# Designing a minibinder against a CheW-like domain-containing protein

The target was a CheW-like domain-containing protein from Gammaproteobacteria.

Target sequence: MAELPEQIASLLIPMIGRPLLLPNVAVAEIVGWDQPEKQEGSPDWLLGKIEWRGVELPVVSLELMNDLEIEDASLGQRLAVINGVGECKLPFYAISVQGIPRLVRVYPEEMGSEEPSQDRAYDTLVMVSGERAVIPDLVNVERELNQVV

Starting binder: NDDDGDEEELLKKARRFIALLVIWAMKLAGIKPDEKFAGEVADEFLELTGTEGVYKAEKNLLELTKAVKKHYENGNAKAIAEALKKAVQQ

In silico complex, binder last:
């Protein structure tokens, strides 16, 4: 007999700084780094476009969207392809990430540990599995992306 | 424990999980978490689907996020629950 679920399967994704926390369903695929082709006049946080499964995707740096100082050589080691929440006309986009995600389980009590973030691409800081992580504001990220794609 | 106690505990767990999904949806949508409202959505959803709907709810979190973004300002918990019900029944 199947037990009722008590937790949400999530990924703790390495970033520059604190890891990103996303539910599994938000991440379509983690792929190796593919150097994005930068578009003239685009914001610094829009790293460019890549080809994924026969379609073009924009690649976003959440760190740059948050005005975090990063070295050029430390731009992502992998790409997380995101299933959009519908605020961008594109159904998929990619986020530059720093490594292979770790699977974690998120329980209700962990969602009560949130702190608001001052960064525009992040919604809250949260404690999960003994680590501080950030939950992105996907609606805002997609709205900003939609203005430039 | 009698049968009523076991069913009440099962419903409590189901409500807690759906409320967690709604809180996740709020965070993904940049909405300050609202535990009371999340509970209201959970109550409406469970009335519509029973605990059987819970097993397919997690995979529909992104559709829930869209519904929360659309209906939270108007306080329309029923519309959000109905959107999730539709998503889990497809």
């Amino acid at each position: 007999m199947a037990e009722l679920p008590e937790q949400i399967a999530s990924l703790l994704i390495p970033m520059i700084g604190r890891p990103l926390l996303l539910p599994n369903v938000a991440v379509a695929e983690i792929v190796g780094w593919d150097q994005p082709e930068k578009q003239e006049g685009s914001p610094d946080w829009l790293l460019g476009k890549i080809e994924w499964r026969g379609v073009e995707l924009p690649v976003v740096s959440l760190e740059l969207m948050n005005d975090l100082e990063i070295e050029d050589a430390s731009l992502g080691q992998r790409l997380a392809v995101i299933n959009g929440v519908g605020e961008c006309k594109l159904p998929f986009y990619a986020i530059s990430v720093q490594g292979i995600p770790r699977l974690v389980r998120v329980y209700p009590e962990e969602m009560g540990s949130e702190e608001p973030s001052q960064d525009r691409a992040y919604d809250t800081l949260v404690m999960v599995s003994g680590e501080r992580a950030v939950i992105p504001d996907l609606v805002n990220v997609e709205r900003e992306l939609n203005q430039v794609v | 424990n009698d049968d009523d106690g076991d069913e009440e505990e099962l419903l409590k767990k189901a409500r807690r999980f759906i409320a967690l999904l709604v809180i996740w949806a709020m965070k993904l949508a940049g909405i300050k978490p609202d535990e009371k409202f999340a509970g209201e959505v959970a109550d409406e959803f469970l009335e519509l689907t029973g605990t059987e709907g819970v097993y397919k709810a997690e995979k529909n979190l992104l559709e829930l996020t869209k519904a929360v973004k659309k209906h939270y300002e108007n306080g329309n918990a029923k519309a959000i629950a109905e959107a999730l019900k539709k998503a889990v029944q497809q």

All structures and binding outcomes described here were computed rather than measured.

## The middle and end of the binder's first helix

The first step, L21Y, was predicted to compromise binding. Leu21, in the binder's first helix, lay against the target's Ile8, and tyrosine kept that contact without adding another. Meanwhile the binder's Leu20, Ile23 and Leu61 lost contact with the target's Tyr107, Met111 and Val25, respectively. The larger ring may have disturbed the surrounding fit. The starting binder remained the best design so far.

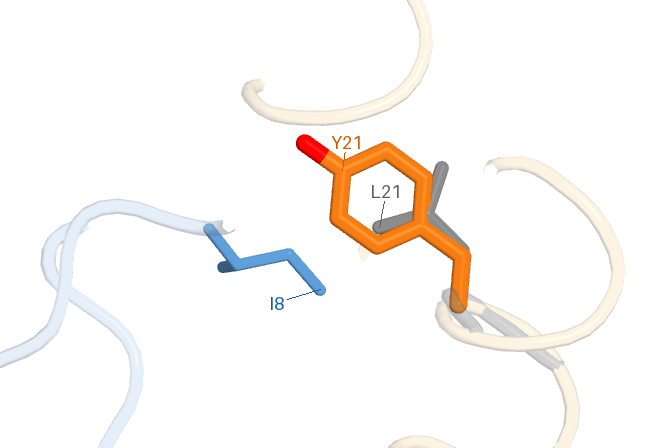
L21Y beside the target's Ile8, with the old side chain gray, the new one orange and target residues blue. Throughout, dashed lines are the polar contacts of just the one model drawn; the text goes by what most predictions agree on, which may be fewer bonds.

For the L28Y/L62E variant, predicted affinity stayed about level with the best design so far. Near the end of the binder's first helix, Leu28 touched the target's Pro23 and Leu138 and made backbone hydrogen bonds with its Leu138 and Val139. Tyrosine kept all of this and also reached the target's Leu22, Val85 and Ile135. In the third helix, replacing Leu62 with glutamate traded the target's Val25, Ala26 and Asn83 for Val85, and neighboring binder residues lost contacts too. Gains and losses may have cancelled, and neither mutation was kept.

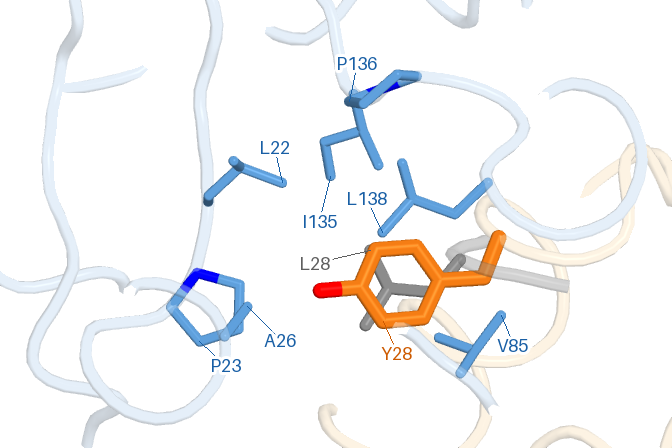
L28Y among target residues including Leu22, Pro23, Val85, Ile135 and Leu138.

F17Y, when placed in the best design so far, seemed favorable to modelled binding. Both the old and new rings lay along the target's Pro5, Glu6, Gln7 and Ile8, so the contacts did not explain the gain. A hydroxyl may simply suit this partly polar stretch. Tyr17 was carried forward.

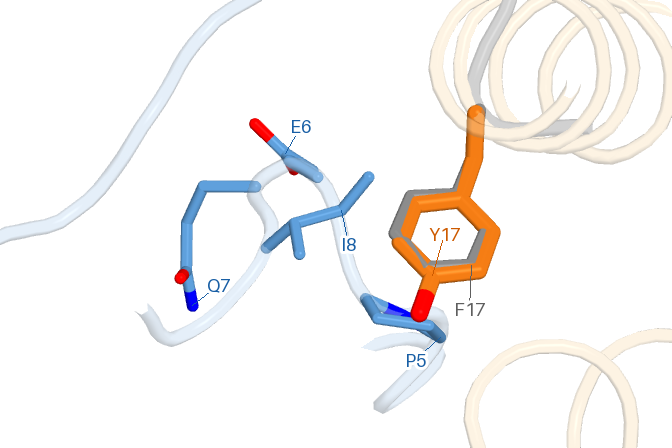
F17Y alongside the target's Pro5, Glu6, Gln7 and Ile8.

The K27F/T51I variant was expected to leave the binder better able to bind the target. Lys27 of the first helix had rested on the target's Met111 and Ile135, and phenylalanine added Thr124 and Val126 to those partners. Position 51, in the third helix, only grazed the target's Leu4 before and after. Taking a charge off a largely nonpolar patch was a plausible benefit, but neither mutation was tested alone. Both were kept.

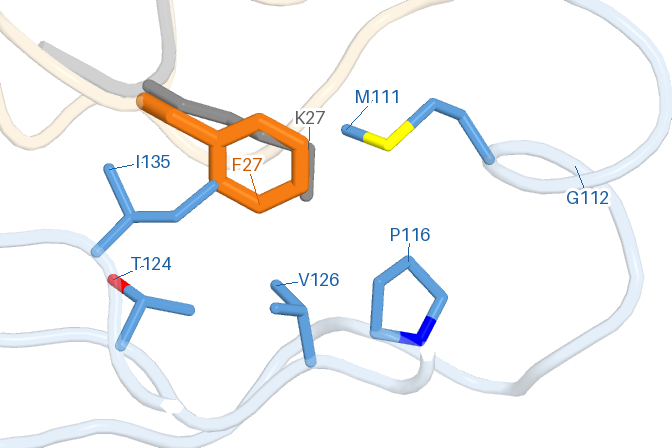
K27F with target residues including Met111, Thr124, Val126 and Ile135.

According to the model, A29L/K32Q likely diminished binding by a large margin. The binder's Ala29 had brushed the target's Asp137 and Val139, whereas leucine brushed only Val139. Loop position 32 had no lasting target contact with either side chain. Next to position 29, the binder's Leu28 lost its backbone hydrogen bond to the target's Leu138, suggesting that added bulk displaced the helix end, although K32Q could have contributed. The pair was dropped.

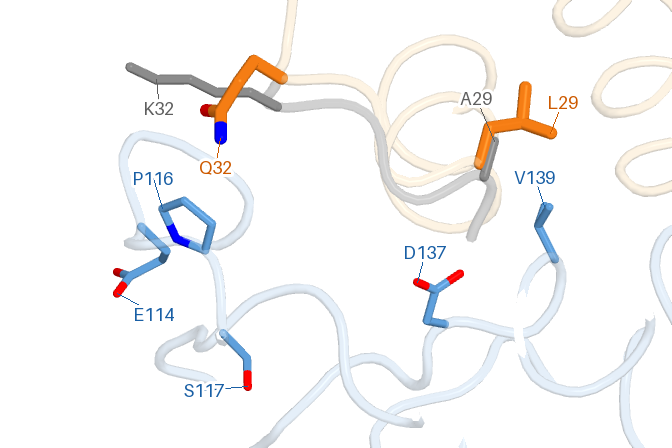
A29L/K32Q with the target's Glu114, Pro116, Ser117, Asp137 and Val139.

Under L28I, computed binding was worse. Isoleucine preserved leucine's contacts with the target's Pro23 and Leu138, along with the backbone hydrogen bonds, but the binder's Leu62 and Thr65 both parted from the target's Val85. Isoleucine branches closer to the backbone, which may have altered how the helices sat on the target. Leu28 stayed.

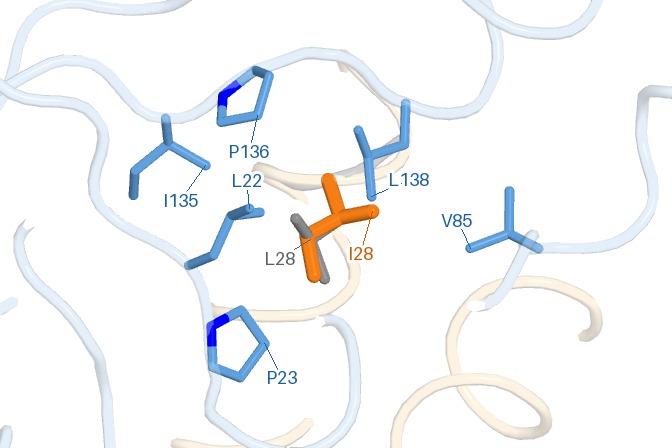
L28I with target residues including Pro23, Val85 and Leu138.

## Around the target's N-terminal stretch and Pro108 loop

The model suggested that making R16D would probably leave binding untouched. Arg16, in the binder's first helix, leaned on the target's Pro108 and formed a salt bridge with its Glu109. Aspartate kept the proline contact and lost the bridge, which therefore seemed to contribute little, as is common where water competes for charged groups. The mutation was not adopted.

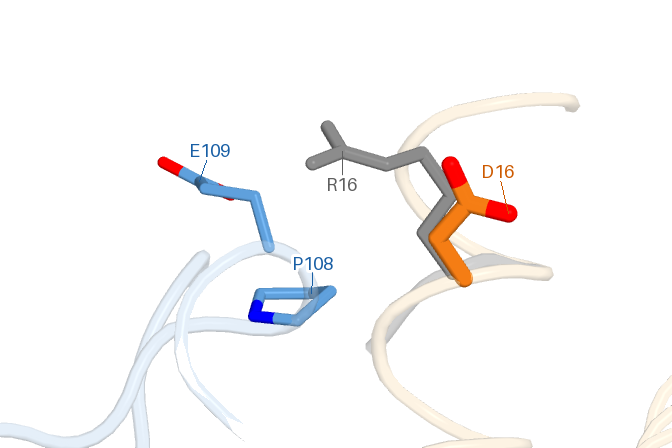
R16D near the target's Pro108 and Glu109.

For the E58P variant, predicted affinity fell relative to the best design so far. From the binder's third helix, Glu58 touched the target's Ile8 and hydrogen-bonded to the backbone of its Ala9. Proline gave up both interactions and only skimmed the target's Val25. It also lacks the amide hydrogen that a helix normally uses, so both lost contacts and helix strain could have mattered. Glu58 was retained.

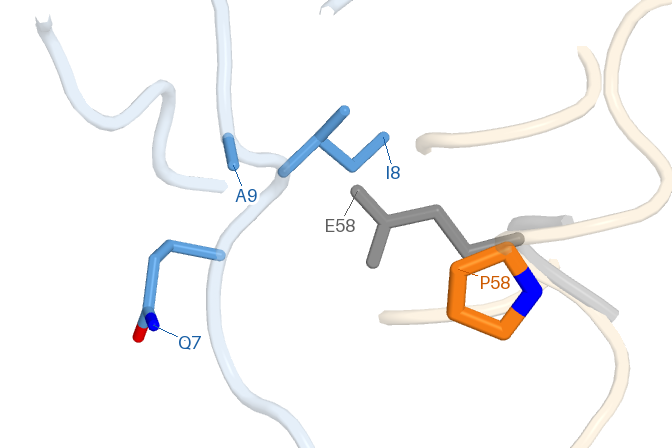
E58P with the target's Gln7, Ile8 and Ala9.

L10I appeared inconsequential for modelled binding. Early in the binder's first helix, leucine and isoleucine each met the target's Leu4, suggesting that this nonpolar contact was tolerant of shape. The design kept Leu10.

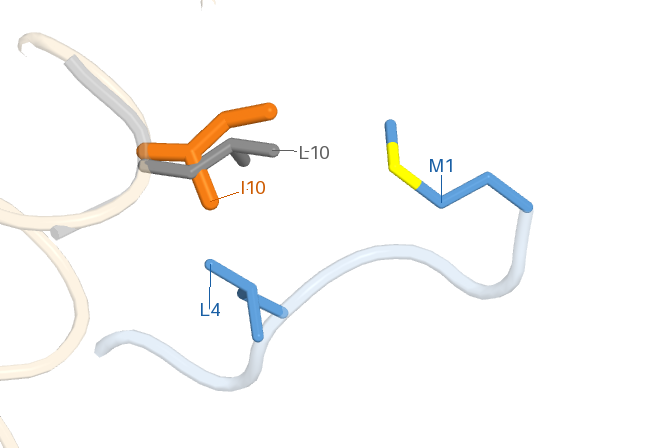
L10I near the target's Met1 and Leu4.

## Along the first helix and across to the third

The Y17F/L28N variant was predicted to leave the binder less able to bind the target. Either ring at binder position 17 touched the target's Pro5, Glu6 and Gln7. Asparagine at 28 kept the backbone hydrogen bonds and added a bond to the backbone of the target's Pro136, but lost the nonpolar contact with its Pro23. Because Y17F undid an earlier gain, the decline could not be assigned to asparagine alone. Neither mutation was kept.

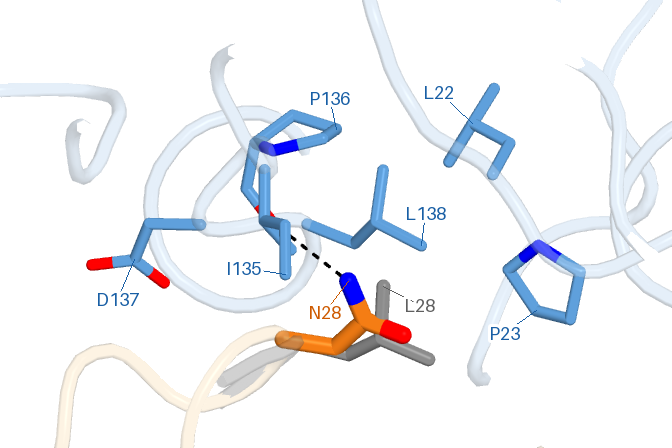
L28N with target residues including Pro23, Pro136 and Leu138.

By the model's account, A14E/A29R likely weakened binding greatly. In the binder's first helix, glutamate at 14 made fuller contact with the target's Leu4 than alanine had. Arginine at 29 lay against the target's Val139 and formed a salt bridge with its Glu87, but also approached its positively charged Arg143. The binder's Leu20 and Phe27 both lost nonpolar contacts. Repulsion or crowding may have outweighed the new bridge; crowding would also fit A29L, though neither replacement of Ala29 was tested alone. Both alanines stayed.

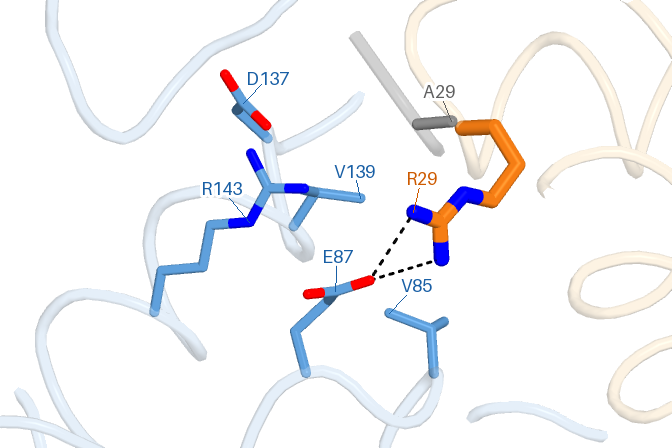
A29R with target residues including Glu87, Val139 and Arg143.

Under L20M/F27A, computed binding was essentially unaffected. Methionine at binder position 20 kept leucine's contacts with the target's Ile8, Tyr107, Pro108 and Met111, exchanging Val106 for Gln7. Alanine at 27 lost the target's Met111 and Val126 but still met its Thr124 and Ile135. Either the ring was dispensable or methionine compensated for it. The pair was not carried forward.

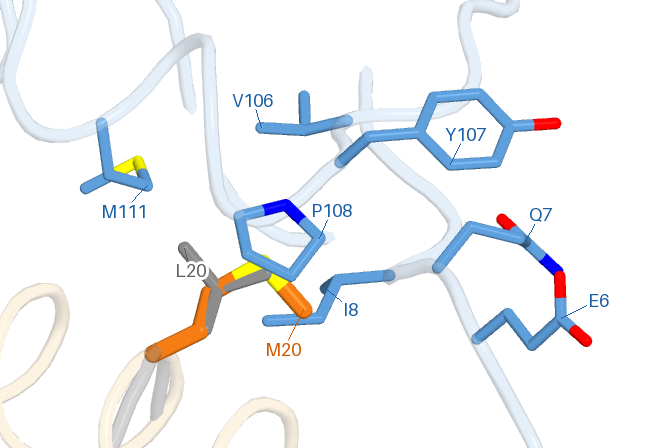
L20M among target residues including Gln7, Ile8, Val106, Tyr107, Pro108 and Met111.

Making E35L/L62V was predicted to compromise binding severely. Glu35, in the binder's second helix, had only a glancing contact with the target's Gly112, and leucine had no steady partner. Shortening the binder's Leu62 to valine removed contacts with the target's Val25, Ala26 and Asn83, leaving Val85. However, L62E had shed the same contacts with no net cost when paired with L28Y. Tyrosine may have compensated then, or valine's poor fit to helices or E35L may have hurt here. Both mutations were discarded.

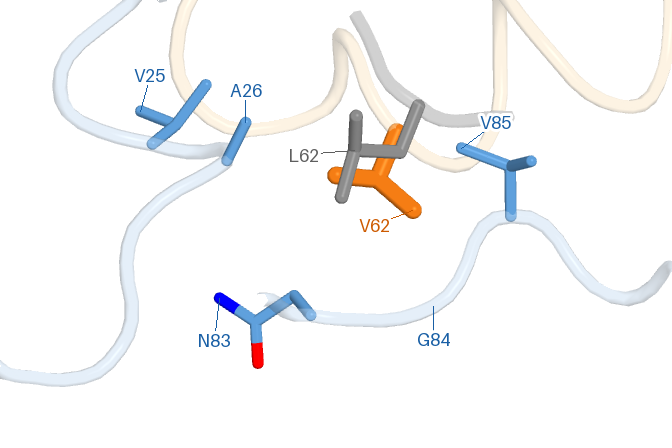
L62V with the target's Val25, Ala26, Asn83, Gly84 and Val85.

## Facing the target's Pro108, Met111 and Ile135

For the F27L variant, predicted affinity stayed roughly level. Like alanine, leucine kept the target's Thr124 and Ile135 while losing its Met111 and Val126. This single mutation suggested that binder position 27 did not need a ring, so the earlier gain from K27F/T51I may have come from removing lysine or from Ile51. Phe27 remained in place.

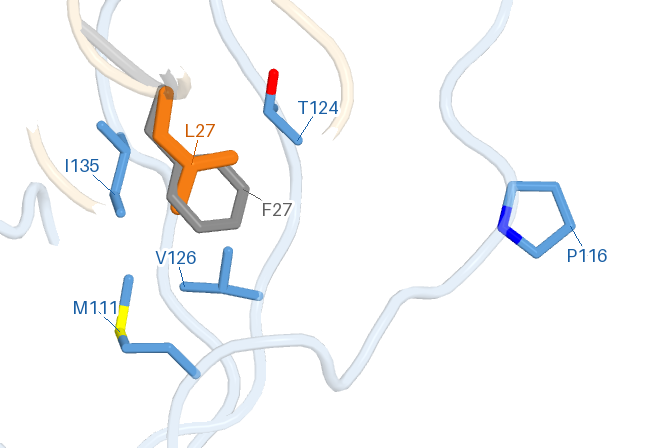
F27L with target residues including Met111, Thr124, Val126 and Ile135.

R16A, placed in the best design so far, seemed to make no difference to predicted binding. Alanine still touched the target's Pro108 but could not pair with its Glu109. This agreed with R16D in suggesting that the salt bridge was expendable. Arg16 was left as it was.

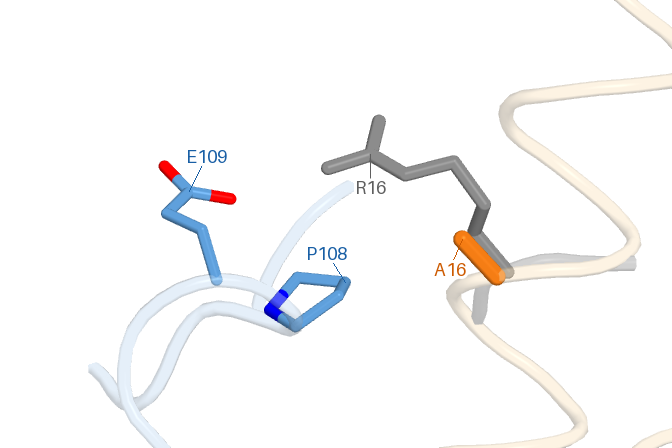
R16A near the target's Pro108 and Glu109.

The W24F variant was expected to leave the binder better able to bind the target. In the first helix, Trp24 sat among the target's Ile8, Leu21, Leu22, Pro23 and Ile135. Phenylalanine kept all these partners and added Met111, while the binder's Leu28 gained the target's Ile135. In exchange, the binder's Leu20 and Leu61 lost the target's Met111 and Val25, respectively. The smaller ring, which has no polar NH, may have settled more comfortably into this hydrophobic site. Phe24 was kept.

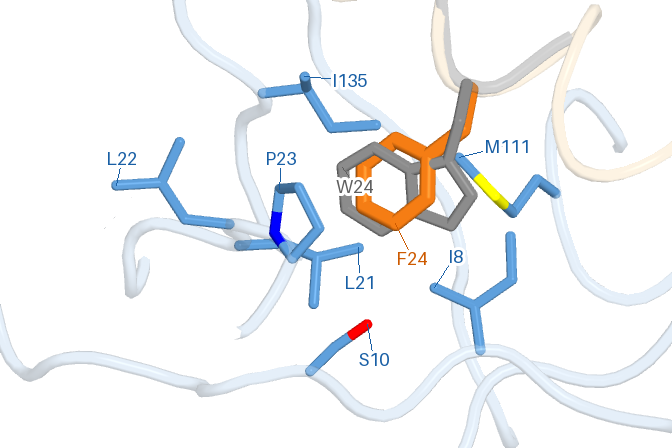
W24F among target residues including Ile8, Leu21, Leu22, Pro23, Met111 and Ile135.

## The whole interface

The best design overall carried F17Y/W24F/K27F/T51I. It was predicted to bind far better than the starting binder, and its interface was modelled with confidence.

Final binder: NDDDGDEEELLKKARRYIALLVIFAMFLAGIKPDEKFAGEVADEFLELTGIEGVYKAEKNLLELTKAVKKHYENGNAKAIAEALKKAVQQ

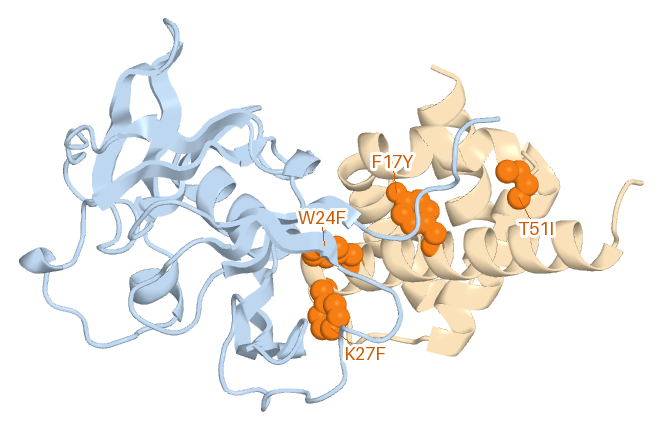
The final complex, with the target pale blue, the binder pale orange and side chains that differ from the start as orange spheres.

The predictions favored a binder whose first helix presented a largely hydrophobic face to the target's Ile8, Pro23, Met111 and Ile135. On that helix they preferred tyrosine to phenylalanine at 17, leucine to tyrosine at 21, phenylalanine to tryptophan at 24, and leucine to isoleucine at 28, where the backbone bonded to the target's Leu138 and Val139. Binder position 27 accepted nonpolar side chains of different sizes, and positions 10 and 16 tolerated the replacements tried.

On the binder's third helix, the predictions favored keeping Glu58 with its hydrogen bond and, less certainly, Ile51 and Leu62. They disfavored proline at 58 and, on the evidence of paired mutations only, valine at 62 and large side chains at 29. Overall, well-fitted nonpolar side chains and intact hydrogen bonds to the target's backbone appeared to matter more than extra salt bridges.